# Mutations in a nanobody against an Aromia moschata gag domain protein

The nanobody covers a mostly helical surface of a retrotransposon gag domain-containing protein from Aromia moschata. Leucines, valine and alanines lie there among charged side chains, next to a short serine-leucine-glutamine segment. All structures and binding effects described here are predicted by computation, and none has been measured in a laboratory.

Target sequence: MATSLVISLRGQALEILQSIPEEQQNDYDRIVGSLEIKYGHKYLRQLYQSQIKSRQQRSNESLQEYEADIEQLVHLAYPQAPKDFLEQISIHTFIDELVDTEMQQALRLGRHTQVRVSDALVAALEFKAAKEASRSYKSRRCLNKRA

Starting nanobody sequence: QVQLVESGGGLVQAGGSLRLSCAASGRTFSTIFMGWFRQAQGKEREFVATINWRTGNAYYTNSVKGRFTISRDDATNTVYLQMNSLKPEDTAIYYCAALVRITGDSLMSPETYQYWGQGTQVTVSS

Predicted structure:
Amino acid sequence: MATSLVISLRGQALEILQSIPEEQQNDYDRIVGSLEIKYGHKYLRQLYQSQIKSRQQRSNESLQEYEADIEQLVHLAYPQAPKDFLEQISIHTFIDELVDTEMQQALRLGRHTQVRVSDALVAALEFKAAKEASRSYKSRRCLNKRA
Amino acid sequence: QVQLVESGGGLVQAGGSLRLSCAASGRTFSTIFMGWFRQAQGKEREFVATINWRTGNAYYTNSVKGRFTISRDDATNTVYLQMNSLKPEDTAIYYCAALVRITGDSLMSPETYQYWGQGTQVTVSS
Repeated sequence: MATSLVISLRGQALEILQSIPEEQQNDYDRIVGSLEIKYGHKYLRQLYQSQIKSRQQRSNESLQEYEADIEQLVHLAYPQAPKDFLEQISIHTFIDELVDTEMQQALRLGRHTQVRVSDALVAALEFKAAKEASRSYKSRRCLNKRA
Repeated sequence: QVQLVESGGGLVQAGGSLRLSCAASGRTFSTIFMGWFRQAQGKEREFVATINWRTGNAYYTNSVKGRFTISRDDATNTVYLQMNSLKPEDTAIYYCAALVRITGDSLMSPETYQYWGQGTQVTVSS
């Protein structure tokens, strides 16, 4: 099953999946082909572009899952764009809707160092590592002073 | 595939120093982070330090900050852990680990790293 595509097109994918024979529903190329037949290439690109604008990191979604879905959506939304353009859209999309607002601000401050969206993902993981160490230190100091 | 070989472990008195080395070979250009984890007898494997291979940015667990330094040498694909002011509670098997694909959600979790060395024993006597 092309899980990322199905998730990205959840409502419309369900309608299309019902029209595809069961033995073909796990074939990514056939799912995309059926969507192109029914909706046309121009409409699909606009649909994906709209999904990028509304994409938010879910509270139960890992950073890696969130980043991977954004890369796929951006590739589908702009299939003929240069790679540099795709990376910039992916970076902005990734940062703008992070559920952790402190992480979001930190990544915006370091934005100039991010050439690929994978750079933003690495920076997010580094932010978590630094924040976890800081939280543990503050909690220990707070407990010691109040005890 | 990445192969990791640790060296430099041993017995040292409290207050002493050791330098651990981890030589990486194989498809090392895909490495994103290299780290050190340790496991004391009867305890779970815990994070010690990790270094971003490209930038050299390093991150440490609180109990080793100021005492341990992780560093890298690109020319030899080797990561080091300089351990100073050693304490008996630093006694553990130390493991080198490589992160080549981001499949986890934390740099401090062992499951985020794909390749591991065999481990080297560090024993700190009082």

Residues are numbered sequentially along each chain, without an antibody numbering scheme. Each mutant is made from, and compared with, the working design, the best nanobody up to that point.

1. Changing aspartate 105 to proline, serine 106 to threonine and leucine 107 to phenylalanine, all in CDR3, is expected to give a much weaker binder. Asp105 normally hydrogen-bonds to the backbone of target Leu63 and forms a salt bridge with target Lys128, while Leu107 rests on target Leu125, Glu126 and Ala129. Ser106 is peripheral. The mutant has no reliable modelled placement. Lost charge, a constrained backbone and added bulk could each contribute.

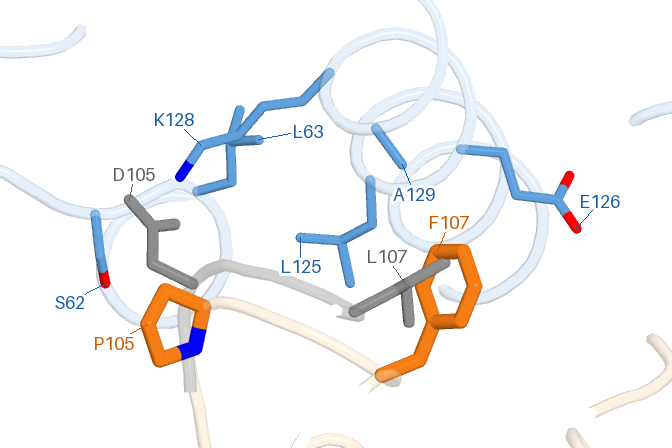
Aspartate 105 to proline and leucine 107 to phenylalanine near target Leu63, Leu125 and Lys128, with old side chains gray, new ones orange and target residues blue. Here and below, any dashes link polar atoms that lie close in one sampled model; the text follows the consensus of the predictions, so the two can differ.

2. The CDR3 mutant with isoleucine 102 to valine, threonine 103 to serine and methionine 108 to glutamine is expected to be a weaker binder. Val102 keeps target Leu121 and Leu125 but loses Gln64, which Ser103 only brushes. Gln108 grazes target Ala129 and Glu132, where methionine lay snugly. Reduced nonpolar contact is a plausible cause, though no single mutation can be blamed.

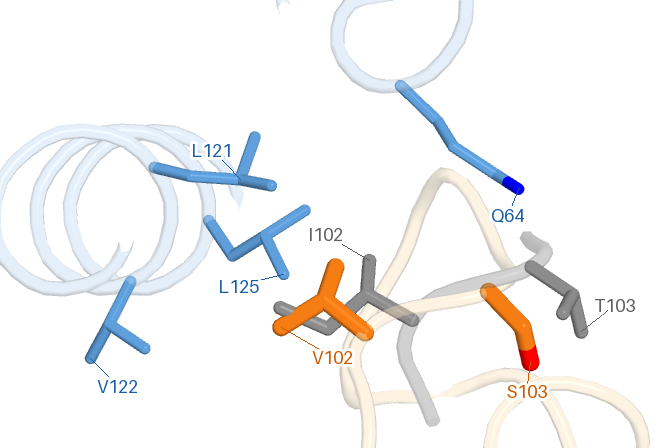
Isoleucine 102 to valine and threonine 103 to serine, with target Gln64, Leu121 and Leu125.

3. With phenylalanine 33 to isoleucine in CDR1, a much weaker binder is expected. The ring lies against target Val122 and Glu126, and without it the complex cannot be placed with confidence. This design appears to depend on that packing.

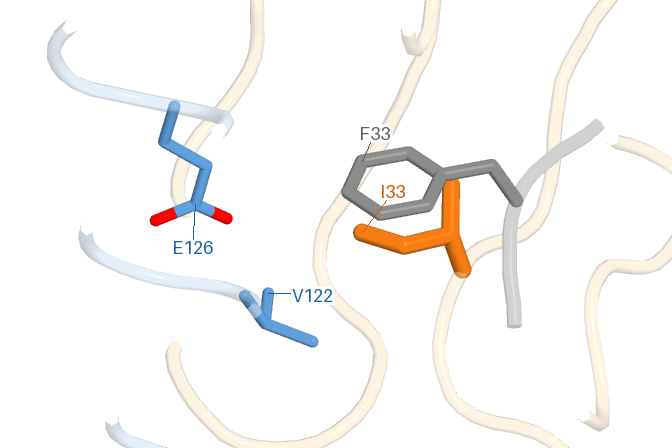
Phenylalanine 33 to isoleucine beside target Val122 and Glu126.

4. Serine 106 to aspartate in CDR3 is expected to make a weaker binder. Serine skims target Leu125 and Lys128, whereas aspartate has no lasting partner. The neighbouring Asp105 gains contacts with target Leu63, Gln64 and Leu125, so the contacts do not readily explain the decline.

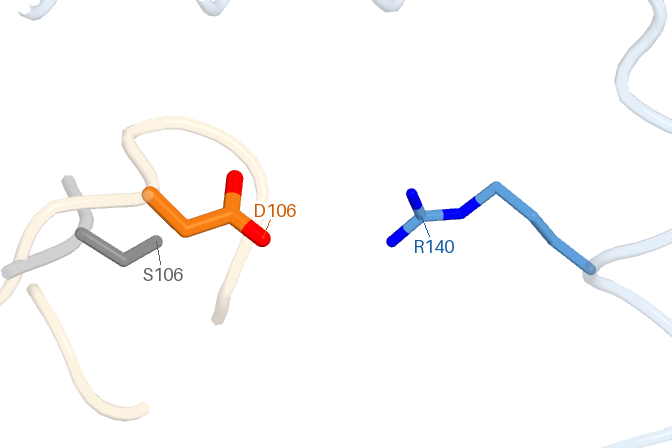
Serine 106 to aspartate, with target Arg140.

5. Combining isoleucine 32 to glycine in CDR1 with asparagine 52 to leucine and threonine 55 to leucine in CDR2 is expected to yield a far weaker binder. Ile32 and Thr55 make only glancing contacts, but Asn52 hydrogen-bonds to target Glu126, which a leucine side chain cannot do. No dependable complex emerges, perhaps because that bond is lost or because glycine loosens CDR1.

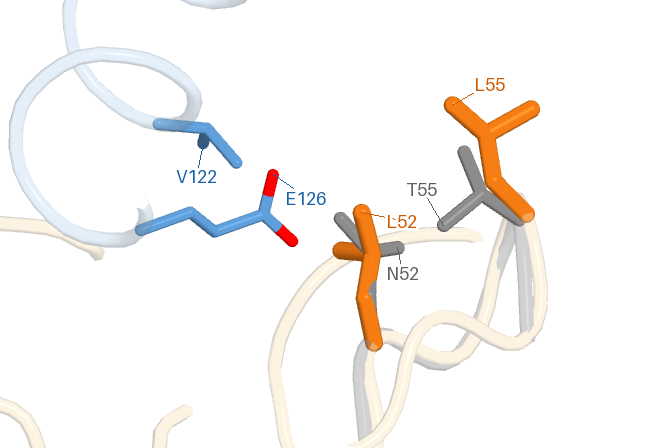
Asparagine 52 to leucine and threonine 55 to leucine, overlaid on the earlier pose near target Val122 and Glu126.

6. The mutant with tyrosine 59 to methionine in CDR2 is expected to be a stronger binder, and it becomes the working design. Both side chains rest on target Glu126 and Ala129. Flexible methionine may fit this spot more easily than a rigid ring, although the unchanged partners leave the reason open.

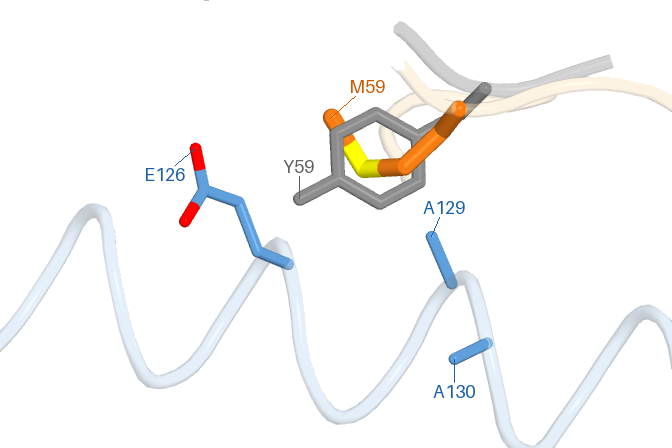
Tyrosine 59 to methionine near target Glu126, Ala129 and Ala130.

7. Isoleucine 32 to tyrosine in CDR1 is expected to leave binding about the same and is not retained. Tyrosine settles against target Ser118 and Val122, where isoleucine only skimmed Val122. However, the nanobody's Ile102 loses target Gln64 and Leu125, which may cancel the gain.

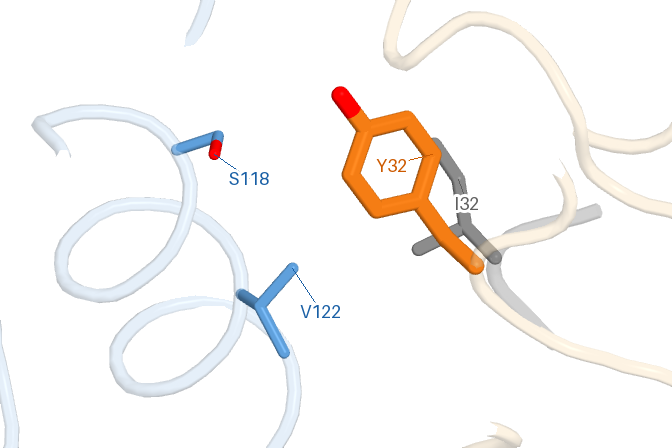
Isoleucine 32 to tyrosine beside target Ser118 and Val122.

8. Phenylalanine 33 to isoleucine, now alongside Met59, is expected to produce a much weaker binder. Isoleucine scarcely reaches target Val122 and Glu126, and the nanobody shifts. Its Ile102 leaves target Gln64 and Leu125, and its Asp105 loses the hydrogen bond to target Leu63. The ring may help hold CDR3 in position on this design.

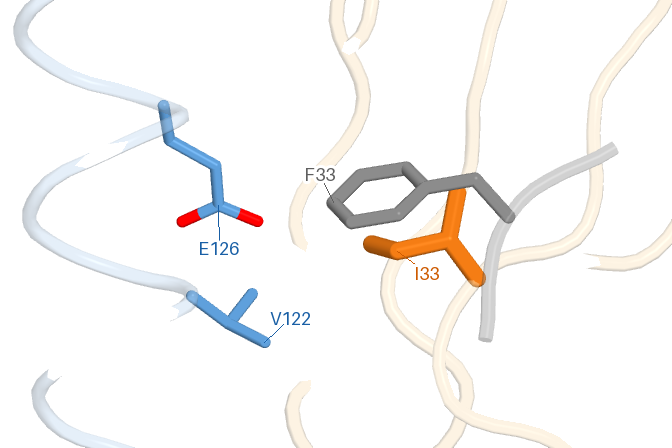
Phenylalanine 33 to isoleucine, with target Val122 and Glu126.

9. A stronger binder is expected from glycine 104 to serine in CDR3, and the mutation joins the working design. Either residue only brushes target Gln64 and Leu125. The adjacent Asp105 gains packing on target Leu63 and Leu125 and a hydrogen bond to the Gln64 backbone, while giving up its backbone bond to Lys128. Serine may steady the loop, but the same gains accompany the decline in mutant 4, so they cannot be the whole explanation.

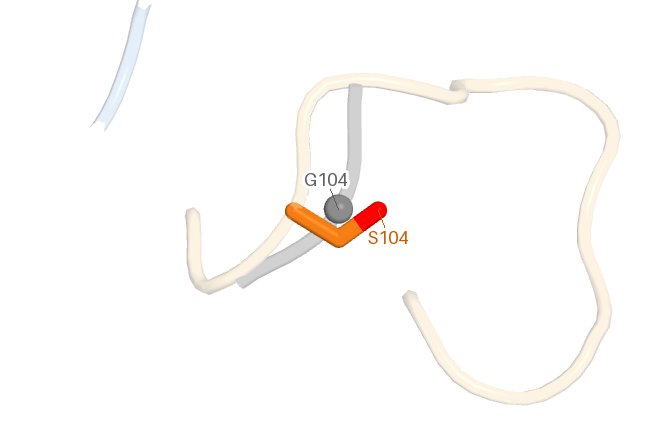
Glycine 104 to serine, with no target residue close enough to be drawn.

10. With Ser104 present, phenylalanine 33 to isoleucine is expected to give a binder of similar strength, and Phe33 stays. Isoleucine just grazes target Val122, and the nanobody's Ile102 again loses target Gln64 and Leu125. This time Asn57 of CDR2 gains a hydrogen bond and packing with target Glu126, possibly compensating. The cost of removing the ring evidently depends on the rest of the nanobody.

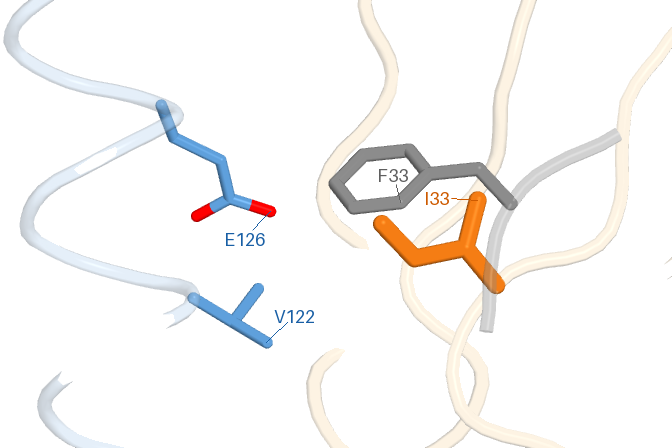
Phenylalanine 33 to isoleucine near target Val122 and Glu126.

11. Leucine 107 to glutamate in CDR3 is expected to result in a far weaker binder. Leucine lies on target Leu125 and Glu126, and the mutant finds no credible binding position. A carboxylate here would probably be both poorly suited to Leu125 and repelled by Glu126.

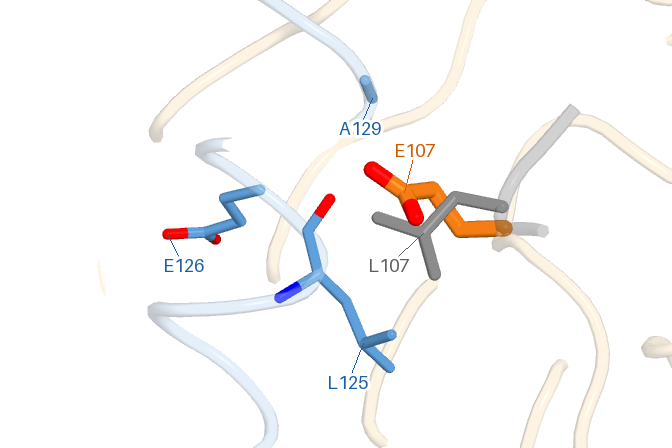
Leucine 107 to glutamate, overlaid on the earlier pose beside target Leu125, Glu126 and Ala129.

12. For threonine 103 to leucine in CDR3, little change in binding is expected, and the working design stands. Both residues make only slight contact with target Gln64, so the larger side chain seems to find nothing more to cover.

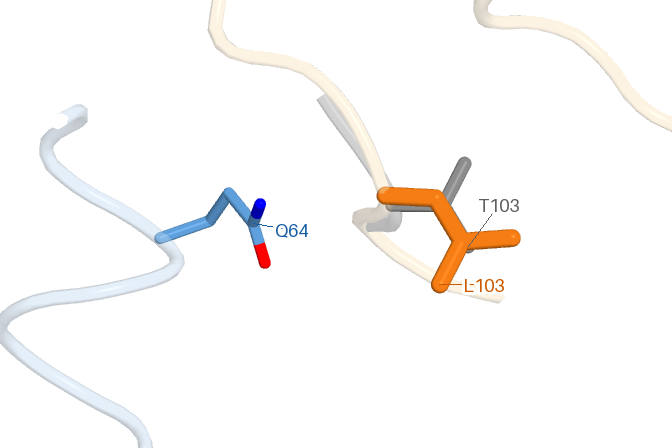
Threonine 103 to leucine near target Gln64.

13. Together, isoleucine 32 to tyrosine in CDR1, methionine 59 to isoleucine in CDR2 and glutamine 114 to asparagine in CDR3 are expected to make a stronger binder. All three enter the working design. Tyr32 sits more fully on target Val122, and Ile59 covers target Ala129 as well as Glu126, while position 114 stays off the interface. The nanobody's Asn57 gains a hydrogen bond to Glu126 and its Leu107 gains Ala129, although Phe33 and Leu107 both lose Glu126. Better nonpolar coverage may be responsible, but no one mutation can be credited.

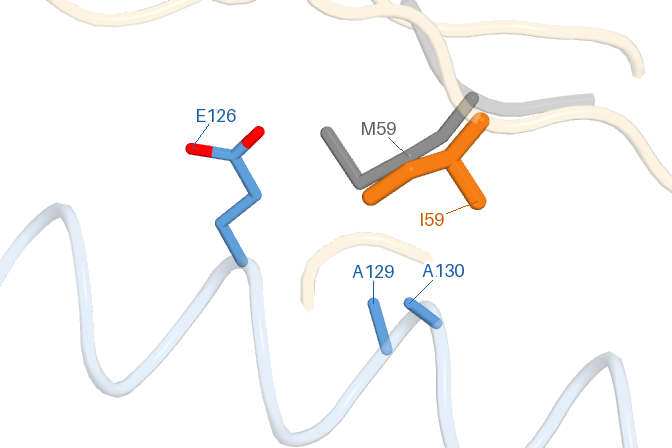
Methionine 59 to isoleucine, with target Glu126, Ala129 and Ala130.

14. The mutant with aspartate 105 to phenylalanine in CDR3 is expected to be a weaker binder. The ring spreads over target Leu63, Gln64, Leu121, Ala124 and Leu125, but the Lys128 salt bridge and the hydrogen bonds to the Leu63 and Gln64 backbone disappear. The new packing apparently does not repay those polar interactions.

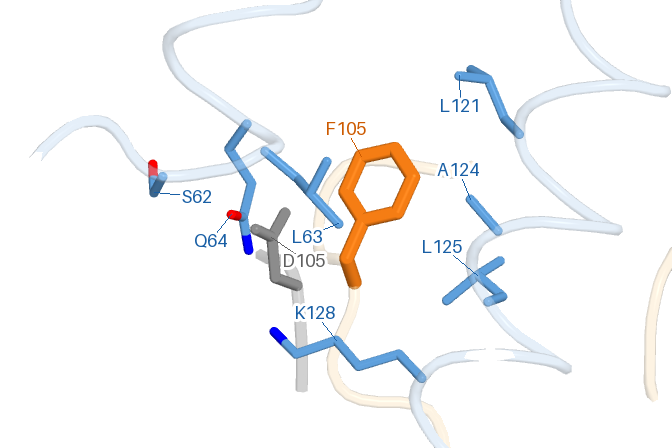
Aspartate 105 to phenylalanine among target Leu63, Gln64, Leu121, Leu125 and Lys128.

15. A much weaker binder is expected when asparagine 57 to arginine in CDR2 accompanies threonine 103 to proline and methionine 108 to glutamine in CDR3. Arg57 replaces a hydrogen bond to target Glu126 with a salt bridge, and position 103 remains marginal. Gln108 only skims target Ala129, whereas methionine covered Ala129 and Ala133. That loss, or proline's constraint on the loop, may outweigh the new charge pair.

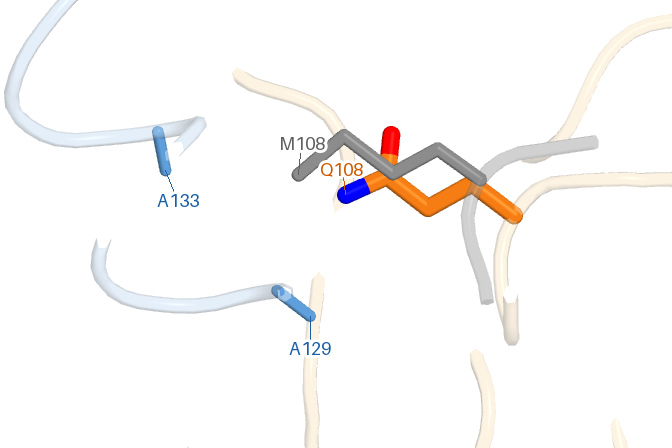
Methionine 108 to glutamine near target Ala129 and Ala133.

16. Phenylalanine 33 to tyrosine in CDR1 is expected to give a far weaker binder. Phenylalanine rests on target Val122, and adding only a hydroxyl leaves no trustworthy modelled complex. The site may lack room or a polar partner for that group.

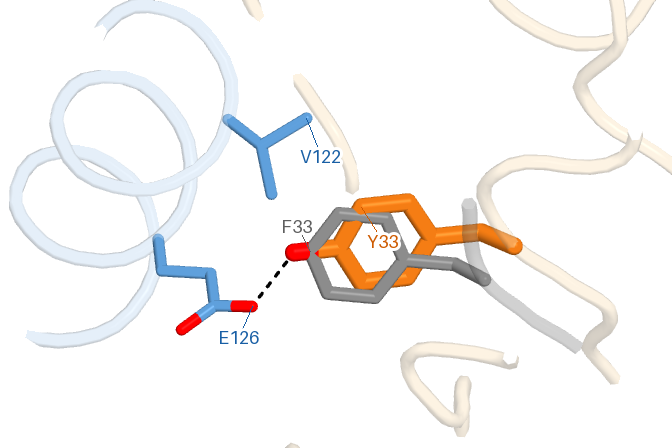
Phenylalanine 33 to tyrosine beside target Val122 and Glu126.

17. The CDR3 combination of isoleucine 102 to valine, aspartate 105 to glycine and glutamate 111 to arginine is expected to be a much weaker binder. Val102 loses target Gln64, Gly105 forfeits aspartate's salt bridge and hydrogen bonds, and position 111 has no steady partner before or after. The nanobody gains hydrogen bonds from Tyr32 to target Ser118 and from Ser104 to target Gln64, but loses the one from Asn57 to target Glu126. Removing Asp105 probably contributes, as mutant 14 suggests.

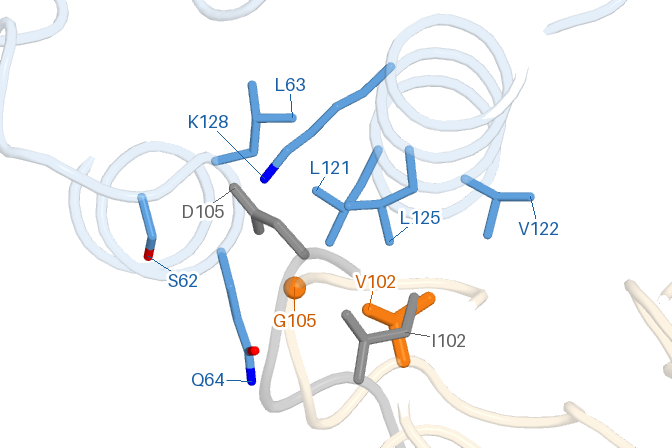
Aspartate 105 to glycine and isoleucine 102 to valine, with target Leu63, Gln64, Leu121, Leu125 and Lys128.

18. With tyrosine 32 to histidine in CDR1, asparagine 57 to histidine in CDR2 and aspartate 105 to phenylalanine in CDR3, a weaker binder is expected. His32 keeps the packing on target Val122, and His57 keeps the hydrogen bond to target Glu126, although the nanobody's Ile59 slips off that glutamate. Phe105 packs as in mutant 14 and adds a backbone bond to target Lys128, but the missing carboxylate likely remains costly.

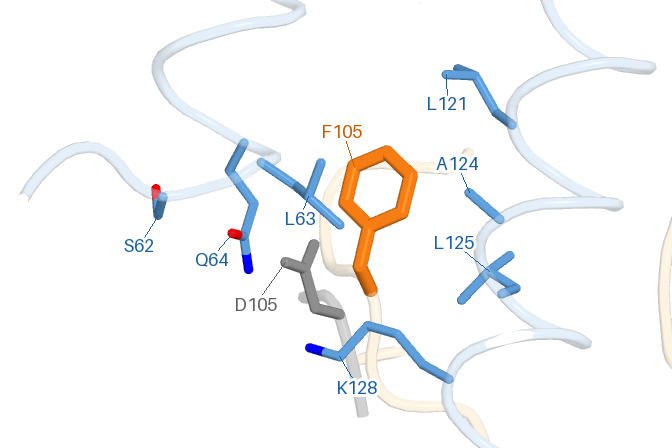
Aspartate 105 to phenylalanine near target Leu63, Gln64, Ala124, Leu125 and Lys128.

The best design is mutant 13, which differs from the start by Tyr32, Ile59, Ser104 and Asn114. It is expected to be a much stronger binder than the starting nanobody, and its predicted interface is moderately confident.

Final nanobody sequence: QVQLVESGGGLVQAGGSLRLSCAASGRTFSTYFMGWFRQAQGKEREFVATINWRTGNAIYTNSVKGRFTISRDDATNTVYLQMNSLKPEDTAIYYCAALVRITSDSLMSPETYNYWGQGTQVTVSS

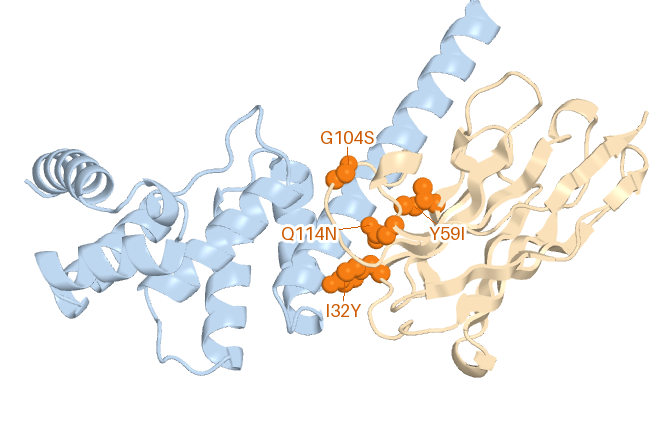
The final complex, with the target pale blue, the nanobody pale orange and side chains that differ from the start as orange spheres.

The predictions favor nonpolar coverage of the target helix, supported by well-placed polar groups. Nanobody Tyr32 and Phe33 cover target Val122, Ile102 covers Leu121 and Leu125, and Ile59, Leu107 and Met108 meet at Ala129. Position 59 does better with a non-aromatic hydrophobic side chain, and position 104 with serine than with glycine. The clearest polar preference is for aspartate at 105, which engages target Lys128 and the Leu63 and Gln64 backbone. Nanobody Asn52 and Asn57 supply hydrogen bonds to target Glu126, and Arg54 pairs with target Asp119, though none of these three is tested alone.

The predictions disfavor acidic residues at nanobody positions 106 and 107, phenylalanine at 105 and tyrosine at 33. Isoleucine at 33 is tolerated only in the design carrying Ser104. Valine at 102 and glutamine at 108 also appear best avoided, although both occur only alongside other mutations.